The surface our binder covers is a stretch of beta strands and their connecting loops, where hydrophobic side chains lie among many acidic ones. It belongs to a DUF1934 domain-containing protein from Thermoactinomycetaceae.

Here is the target sequence: MRFPPLLEGKFVVHWKQRGCRGKLQYIGKERPLLIPIRLEIQSSIDPGEREDVQSIEQDLKGHFEKRDKHWVLRYTEKPGTEEEVRTTVKAGEEEVVVIRQGMVAYRTTYRPGSRTYSLIETPGGTSEMEINTLDYQWTGDEGSGSIRFSFQLRMEGEEMGRYQLQIQWTEVPA

And here is the starting design, a 64-residue minibinder: MLTKLQKRLRRRRKILRRLGFNPGNPDPSIPPEFALLLRVLAKYRNRDEDEDEDEDEDEDEDED

Modelled complex:
Amino acid sequence: MRFPPLLEGKFVVHWKQRGCRGKLQYIGKERPLLIPIRLEIQSSIDPGEREDVQSIEQDLKGHFEKRDKHWVLRYTEKPGTEEEVRTTVKAGEEEVVVIRQGMVAYRTTYRPGSRTYSLIETPGGTSEMEINTLDYQWTGDEGSGSIRFSFQLRMEGEEMGRYQLQIQWTEVPA
Amino acid sequence: MLTKLQKRLRRRRKILRRLGFNPGNPDPSIPPEFALLLRVLAKYRNRDEDEDEDEDEDEDEDED
Repeated sequence: MRFPPLLEGKFVVHWKQRGCRGKLQYIGKERPLLIPIRLEIQSSIDPGEREDVQSIEQDLKGHFEKRDKHWVLRYTEKPGTEEEVRTTVKAGEEEVVVIRQGMVAYRTTYRPGSRTYSLIETPGGTSEMEINTLDYQWTGDEGSGSIRFSFQLRMEGEEMGRYQLQIQWTEVPA
Repeated sequence: MLTKLQKRLRRRRKILRRLGFNPGNPDPSIPPEFALLLRVLAKYRNRDEDEDEDEDEDEDEDED
């Protein structure tokens, strides 16, 4: 075997660069894969029933990637603990997809005018979420952006509340 | 007697408890959708609904 020591790319790459073309794309003008950002996330629920709106604000660090037709945001909550949750947000022109992995796991699609369904896995089991997206807006410049979407959530036939999430981010220097 | 609000909150609480989210766990790292709802439910945890909760868990179903 032949783990060329410390070979990492350069070594073997030199003699088999054809198989390392993707690596050359990395080095070329392909683009940074991930850009560090600061995220400010504001989440709220109107539980109905004349109850007060509740909200949570988070200030996190994460990464951003701009694709041809959507933005990808990634961040992690409570990393390194049993309560860690890693989140990916794919914000497109007409919908946003949120993927959470860790203490809970689910993939939800928020598309205005549509009802979408997702399975959520939690410590206590699995359930289905029915999401009725009410609105979605996004704006952004070269170094910062914002998305905001509202939806109603139902689970097991019960209306759980009307939610709004807003995510704002700003590119930070490396 | 439970109001319409109290009955709905009780059902929401049952769902969250079954999923492993309890209002008595003050700081679970959970997605905002559930953390927010737990905050709503925590405001009603110490009311007299606790005494009626057992009745609701019986199987409301079979009645009809």

Every structure and every change in binding here comes from computation, with nothing measured. The binder meets the target with two helices and the loop between them. Each step makes a few swaps in the template, meaning the best design so far. Three-letter names refer to target residues unless I mark them as the binder's.

We begin with serine 29 to aspartate and phenylalanine 34 to tyrosine. The serine, in the loop, grazes Glu77 and Lys78, while the phenylalanine, in the second helix, rests on Ile120 and Met155. Predicted affinity falls, and the complex cannot be modelled with confidence. A hydroxyl may be unwelcome in that greasy patch, or an acid near Glu77. We keep the starting design.

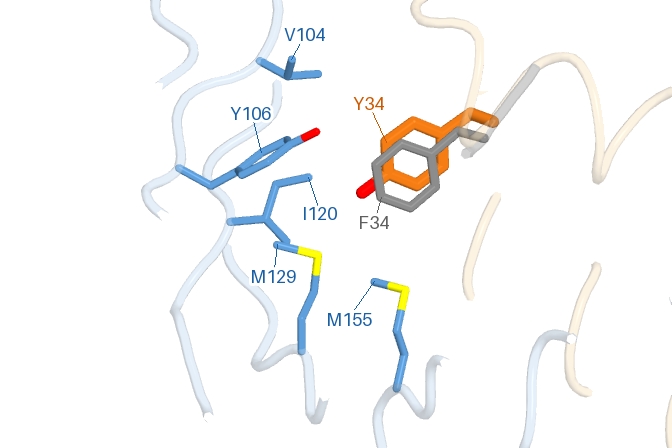
Phenylalanine 34 to tyrosine near Ile120 and Met155, with the old side chain gray, the new one orange and target residues blue. Each close-up shows one of several predicted models, with close polar atoms joined by dashes; the text counts only contacts that most of the models share.

Next come arginine 11 to proline and isoleucine 30 to alanine. The arginine, in the first helix, forms a salt bridge with Glu158, and the loop isoleucine lies against Met103. Predicted affinity rises, making this our template. Proline still touches Glu158, alanine has no steady partner, and the binder's Arg12 gains a hydrogen bond to the Met160 backbone. With salt bridges lost, the contacts hardly explain the gain.

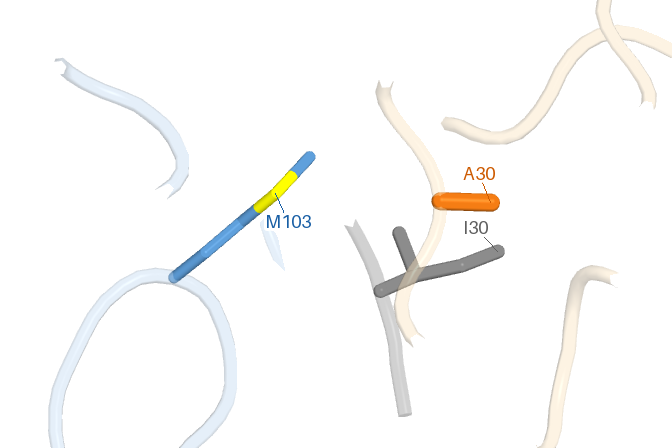
Isoleucine 30 to alanine, beside Met103.

Now take leucine 5 to asparagine, arginine 18 to serine and leucine 37 to isoleucine. In the first helix, position 5 leans on Glu49 and Glu51, and 18 pairs with Glu156. In the second, 37 touches Ile45, Met160 and Tyr163. The result is a fall in predicted affinity. Asparagine and serine only brush the target, and isoleucine retains Ile45 alone. Any of these thinner contacts could be responsible, and the template stays.

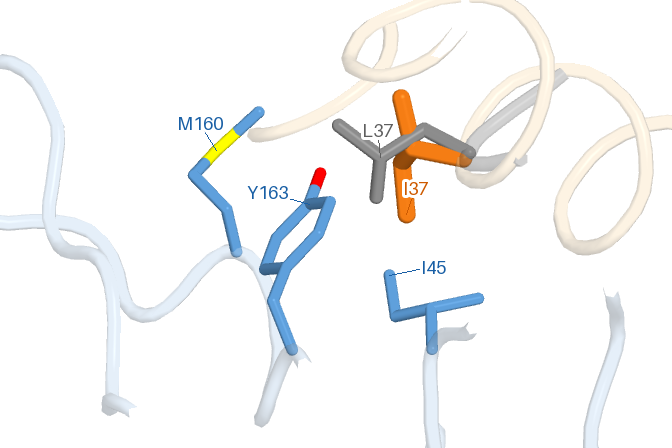
Leucine 37 to isoleucine, among Ile45, Met160 and Tyr163.

Step four takes proline 11 to arginine and arginine 39 to glutamine. The proline rests on Glu158, while arginine 39, in the second helix, touches Ile56 and hydrogen bonds to the Ser55 backbone. Up goes predicted affinity, and both swaps carry forward. Position 11 recovers its salt bridge, and glutamine keeps the old contacts while adding a hydrogen bond to Gln54. Each plausibly helps.

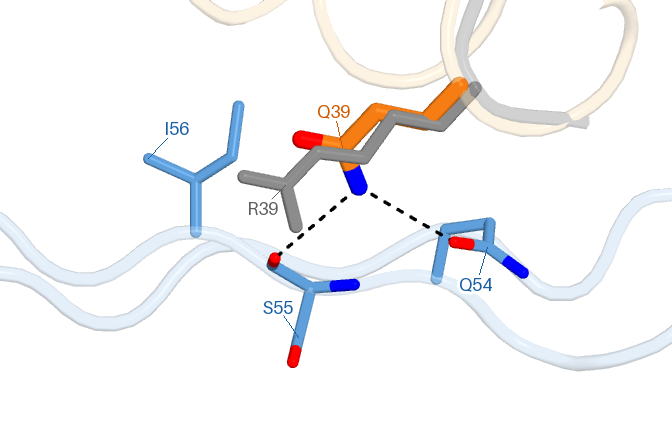
Arginine 39 to glutamine, alongside Gln54, Ser55 and Ile56.

What about alanine 30 to valine with valine 40 to glutamate? The alanine just reaches Lys78, and valine 40 sits against Pro47 and Gln54. Predicted affinity falls, so neither is kept. The new valine skims Arg100, and glutamate makes only glancing contacts. Trading a snug nonpolar group for a charge, on an already acidic surface, is the likelier cause.

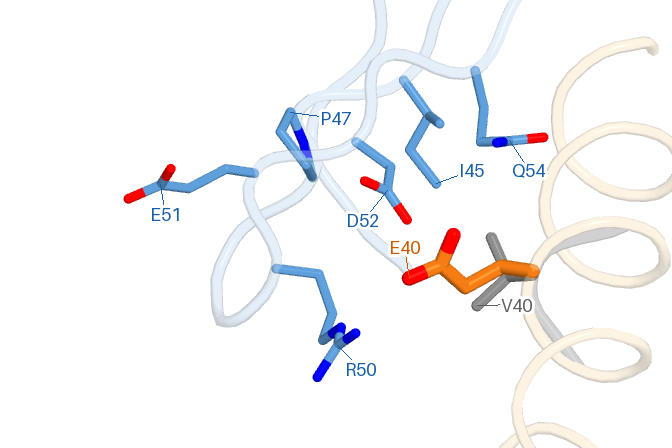
Valine 40 to glutamate, with Pro47, Arg50 and Gln54 nearby.

Step six combines arginine 11 to asparagine, arginine 18 to lysine and alanine 30 to glutamate. The arginines pair with Glu158 and Glu156 respectively, the latter also bonding to the Thr126 backbone, and the alanine grazes Lys78. Here predicted affinity falls steeply. Asparagine hydrogen bonds to Glu158, lysine keeps only the salt bridge, and glutamate finds no steady partner. Shifting the binder toward negative charge may contribute, but no swap is isolated. The template stands.

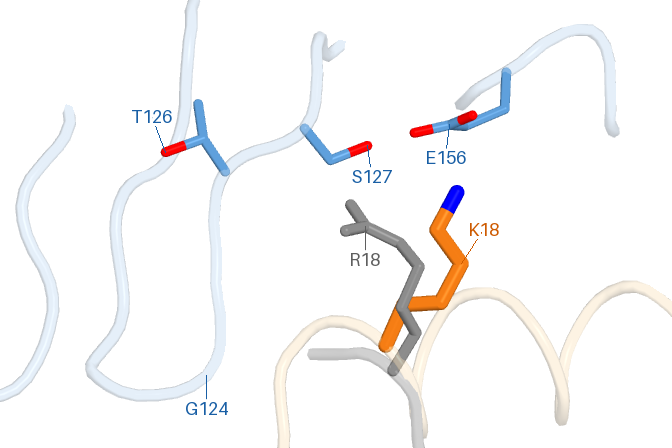
Arginine 18 to lysine, near Thr126 and Glu156.

Then we have arginine 11 to tyrosine, glycine 20 to alanine and glutamate 33 to glutamine. The arginine pairs with Glu158, and the loop glycine brushes Pro123 and Gly124. The glutamate, in the second helix, forms a salt bridge with Arg100 and hydrogen bonds with Tyr106 and Tyr163. Predicted affinity falls a long way, leaving no trustworthy pose. Two charge pairs are removed, and the turn may need glycine's flexibility, so several explanations fit. We discard all three.

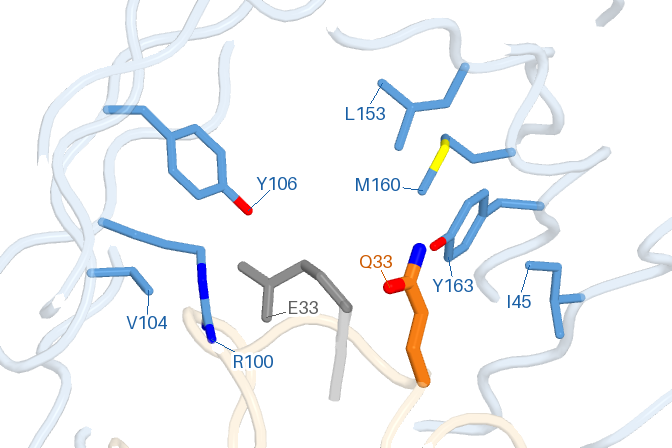
Glutamate 33 to glutamine, laid onto the earlier design's pose, near Arg100, Tyr106 and Tyr163.

Consider arginine 12 to lysine and alanine 30 to leucine. This first-helix arginine bonds to the backbones of Pro47 and Glu159, touches Pro47 and Met160, and pairs with Glu51. The alanine lightly meets Lys78. A large fall in predicted affinity follows. Lysine lies against Glu158 and Met160 without those polar bonds, and leucine reaches Met103. Perhaps lysine brings a charge it cannot satisfy here, though the bulkier loop residue could also matter. Neither goes forward.

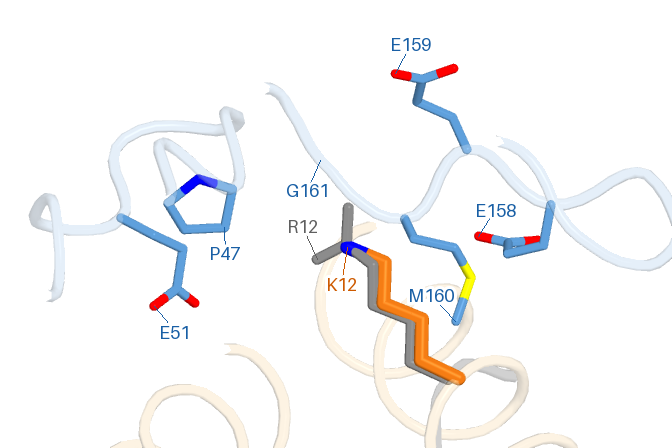
Arginine 12 to lysine, among Pro47, Glu51, Glu159 and Met160.

Step nine is leucine 5 to arginine, glutamate 33 to tryptophan and alanine 35 to methionine. The leucine touches Glu51, the glutamate engages Arg100, Tyr106 and Tyr163, and the alanine, in the second helix, skims Ile56. Predicted affinity falls sharply, and the binder shifts. Arginine pairs with Glu51, methionine still only skims Ile56, and tryptophan reaches hydrophobic residues including Phe151, Leu153 and Leu165. That packing may not repay the lost polar bonds at 33, so we hold the template.

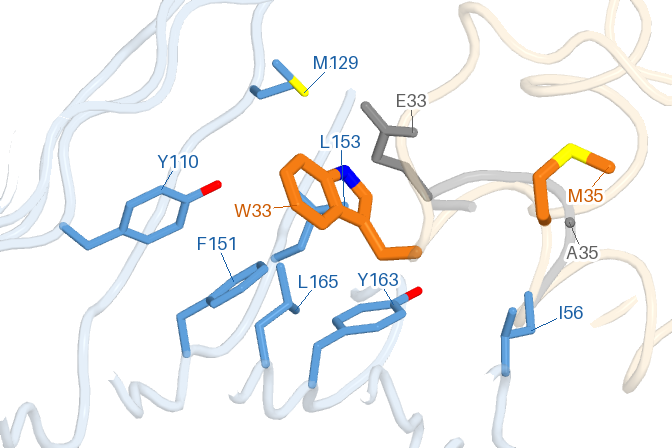
Glutamate 33 to tryptophan and alanine 35 to methionine, with Ile56, Phe151, Leu153 and Tyr163.

Now for arginine 12 to isoleucine, proline 28 to glutamate and lysine 43 to glutamate. The arginine has its network around Pro47, Glu51, Glu159 and Met160. The loop proline's backbone bonds to Lys78, and the lysine, in the second helix, pairs with Asp52. Predicted affinity rises, giving us a new template. Isoleucine rests on Met160, while the binder's Arg8 takes over bonding to the Pro47 backbone and pairs with Glu158. That division of labor may explain the gain, since glutamate 28 has no steady contact and glutamate 43 faces the like charge of Asp52.

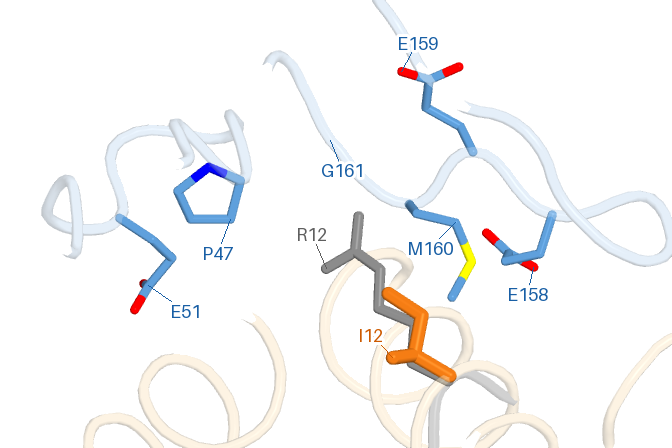
Arginine 12 to isoleucine, near Pro47, Glu158 and Met160.

Step eleven brings isoleucine 15 to arginine, aspartate 27 to serine and leucine 37 to arginine. The isoleucine, in the first helix, lies across Glu156, Glu158 and Met160. The loop aspartate has no steady partner, and the leucine touches Ile45 and Met160. This time predicted affinity falls heavily. Serine stays free, arginine 15 keeps only Glu158, and arginine 37 gives up Ile45 while reaching Glu51 and the Met160 backbone. New polar bonds seem poor compensation for hydrophobic packing, and we keep none of it.

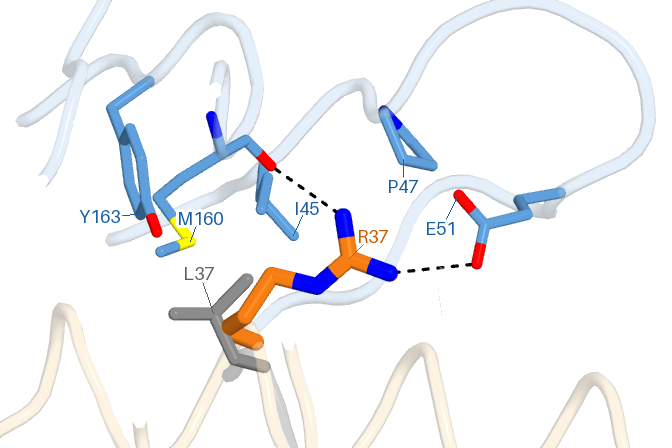
Leucine 37 to arginine, with Ile45, Glu51 and Met160.

We continue with isoleucine 15 to arginine and alanine 35 to arginine, replacing contacts with Glu156, Glu158 and Met160 and a light touch on Ile56. Predicted affinity falls, leaving the template in place. Arginine 15 lies on Met155, Glu156 and Met160 without forming a salt bridge, and the binder's Arg8 and Arg18 lose theirs. Arginine 35 meets Ile56 but approaches the positive Lys78. Either charge may be misplaced.

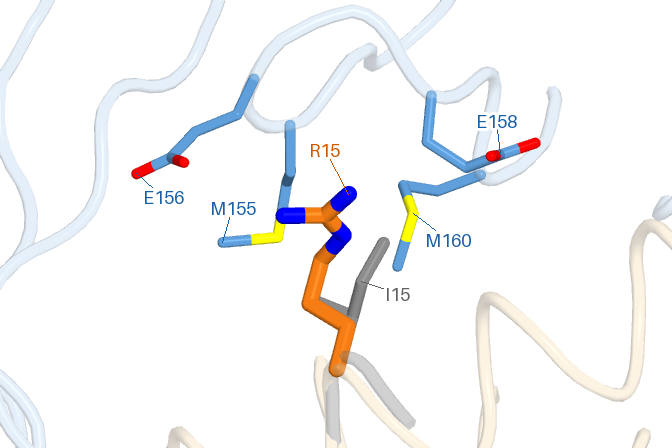
Isoleucine 15 to arginine, among Met155, Glu156, Glu158 and Met160.

Next are arginine 8 to methionine, isoleucine 12 to tyrosine and proline 32 to asparagine. The arginine bonds to the Pro47 and Glu159 backbones and pairs with Glu158. The isoleucine rests on Met160, and the proline, opening the second helix, brushes Ile56, Gln58 and others. Predicted affinity holds about level, so the template stays. Methionine touches Pro47, tyrosine packs against Met160 and bonds to its backbone, and asparagine bonds to Gln58. The binder's Arg11 and Lys14 pick up Glu159 and Glu158, so gains and losses may cancel.

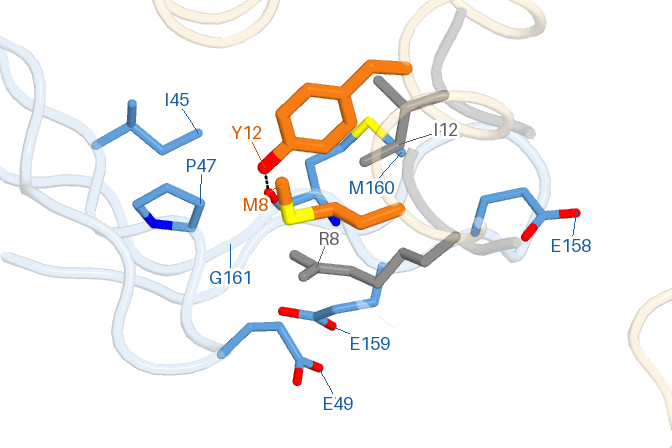
Arginine 8 to methionine and isoleucine 12 to tyrosine, near Pro47, Glu159 and Met160.

Step fourteen pairs aspartate 27 to serine, at a position without steady contact, with alanine 35 to arginine, which replaces the light touch on Ile56. We see predicted affinity fall and keep neither. Serine remains free, while arginine lies on Ile56 and pairs with Glu77. Elsewhere, the binder's Ile15 loses Glu158 and its Ser29 loses a hydrogen bond to Glu83, so the long side chain may unsettle the fit.

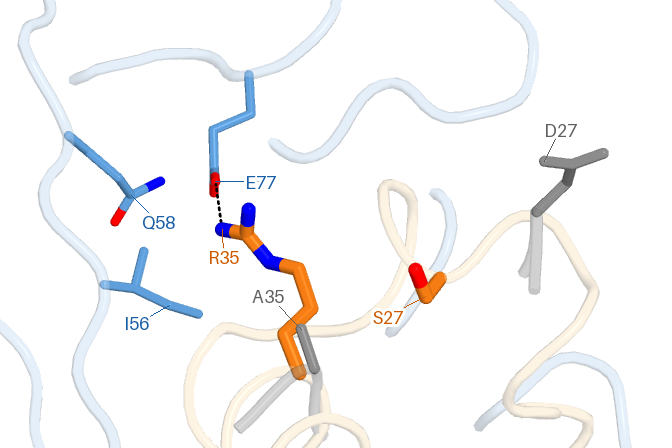
Alanine 35 to arginine and aspartate 27 to serine, with Ile56, Gln58 and Glu77.

Then come leucine 37 to arginine and aspartate 50 to glycine. The leucine sits on Ile45 and Met160, while the aspartate, in the acidic tail, touches nothing consistently. Predicted affinity falls drastically, and no reliable pose emerges. As in step eleven, a charge at hydrophobic position 37 is the natural suspect. The template is unchanged.

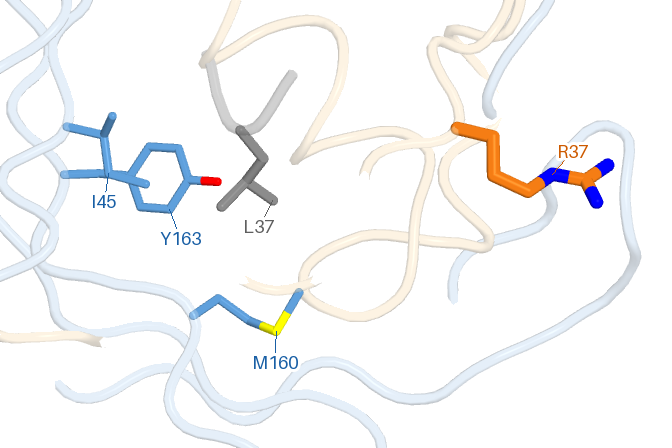
Leucine 37 to arginine, laid onto the earlier design's pose, among Ile45, Met160 and Tyr163.

Now take aspartate 27 to serine with glutamate 49 to proline, in the tail. Neither old residue has a steady target partner. Predicted affinity scarcely moves, and the template stays. The new residues are equally unengaged, although the binder's Ser29 again loses its bond to Glu83. Serine 27 thus looks tolerated, which points to arginine 35 as the cause of the fall in step fourteen.

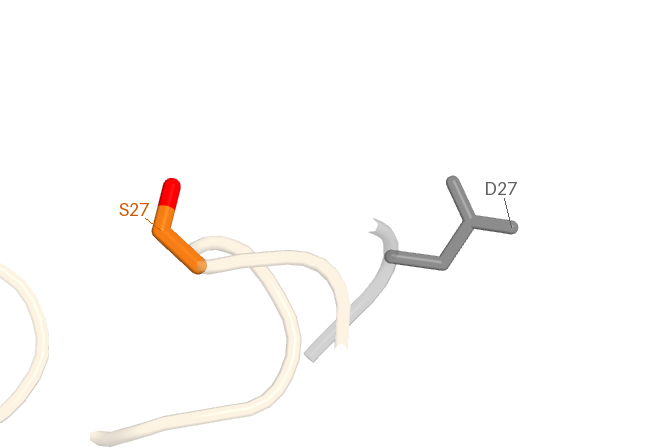
Aspartate 27 to serine, with the old binder laid onto the new pose and no target residue close enough to draw.

The best design overall is the one from step ten: MLTKLQKRLRRIRKILRRLGFNPGNPDESAPPEFALLLQVLAEYRNRDEDEDEDEDEDEDEDED

Its predicted affinity is far above the start's, and its interface is modelled with confidence. It carries arginine 12 to isoleucine, proline 28 to glutamate, isoleucine 30 to alanine, arginine 39 to glutamine and lysine 43 to glutamate.

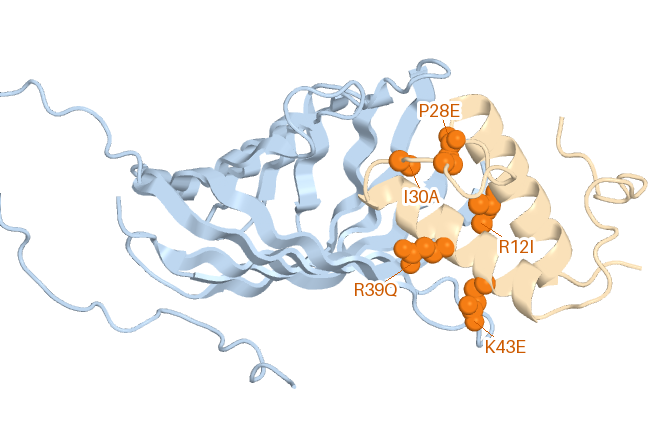
The whole final complex, target pale blue and binder pale orange, with side chains that differ from the start as orange spheres.

So what does this target want? Because the swaps came in groups, the answer is an inference. The predictions favor a hydrophobic face on the binder's second helix: phenylalanine 34 against Ile120 and Met155, leucine 37 against Ile45 and Met160, valine 40 against Pro47, and the untested leucine 36 across the strands. Beside these, they favor glutamate 33 for Arg100 and Tyr106, and glutamine 39 for Gln54.

On the first helix, they favor isoleucines at 12 and 15 over Met160, with arginines at 8, 11 and 18 reaching Glu158 and Glu156, although 8 and 11 can change in some combinations. Alanine serves at 30 and 35. They disfavor charges at 37 and 40, arginine at 35 and perhaps 15, lysine at 12, and giving up the acid at 33. On this surface, even a new salt bridge can come with weaker predicted binding when it disturbs the packing around it.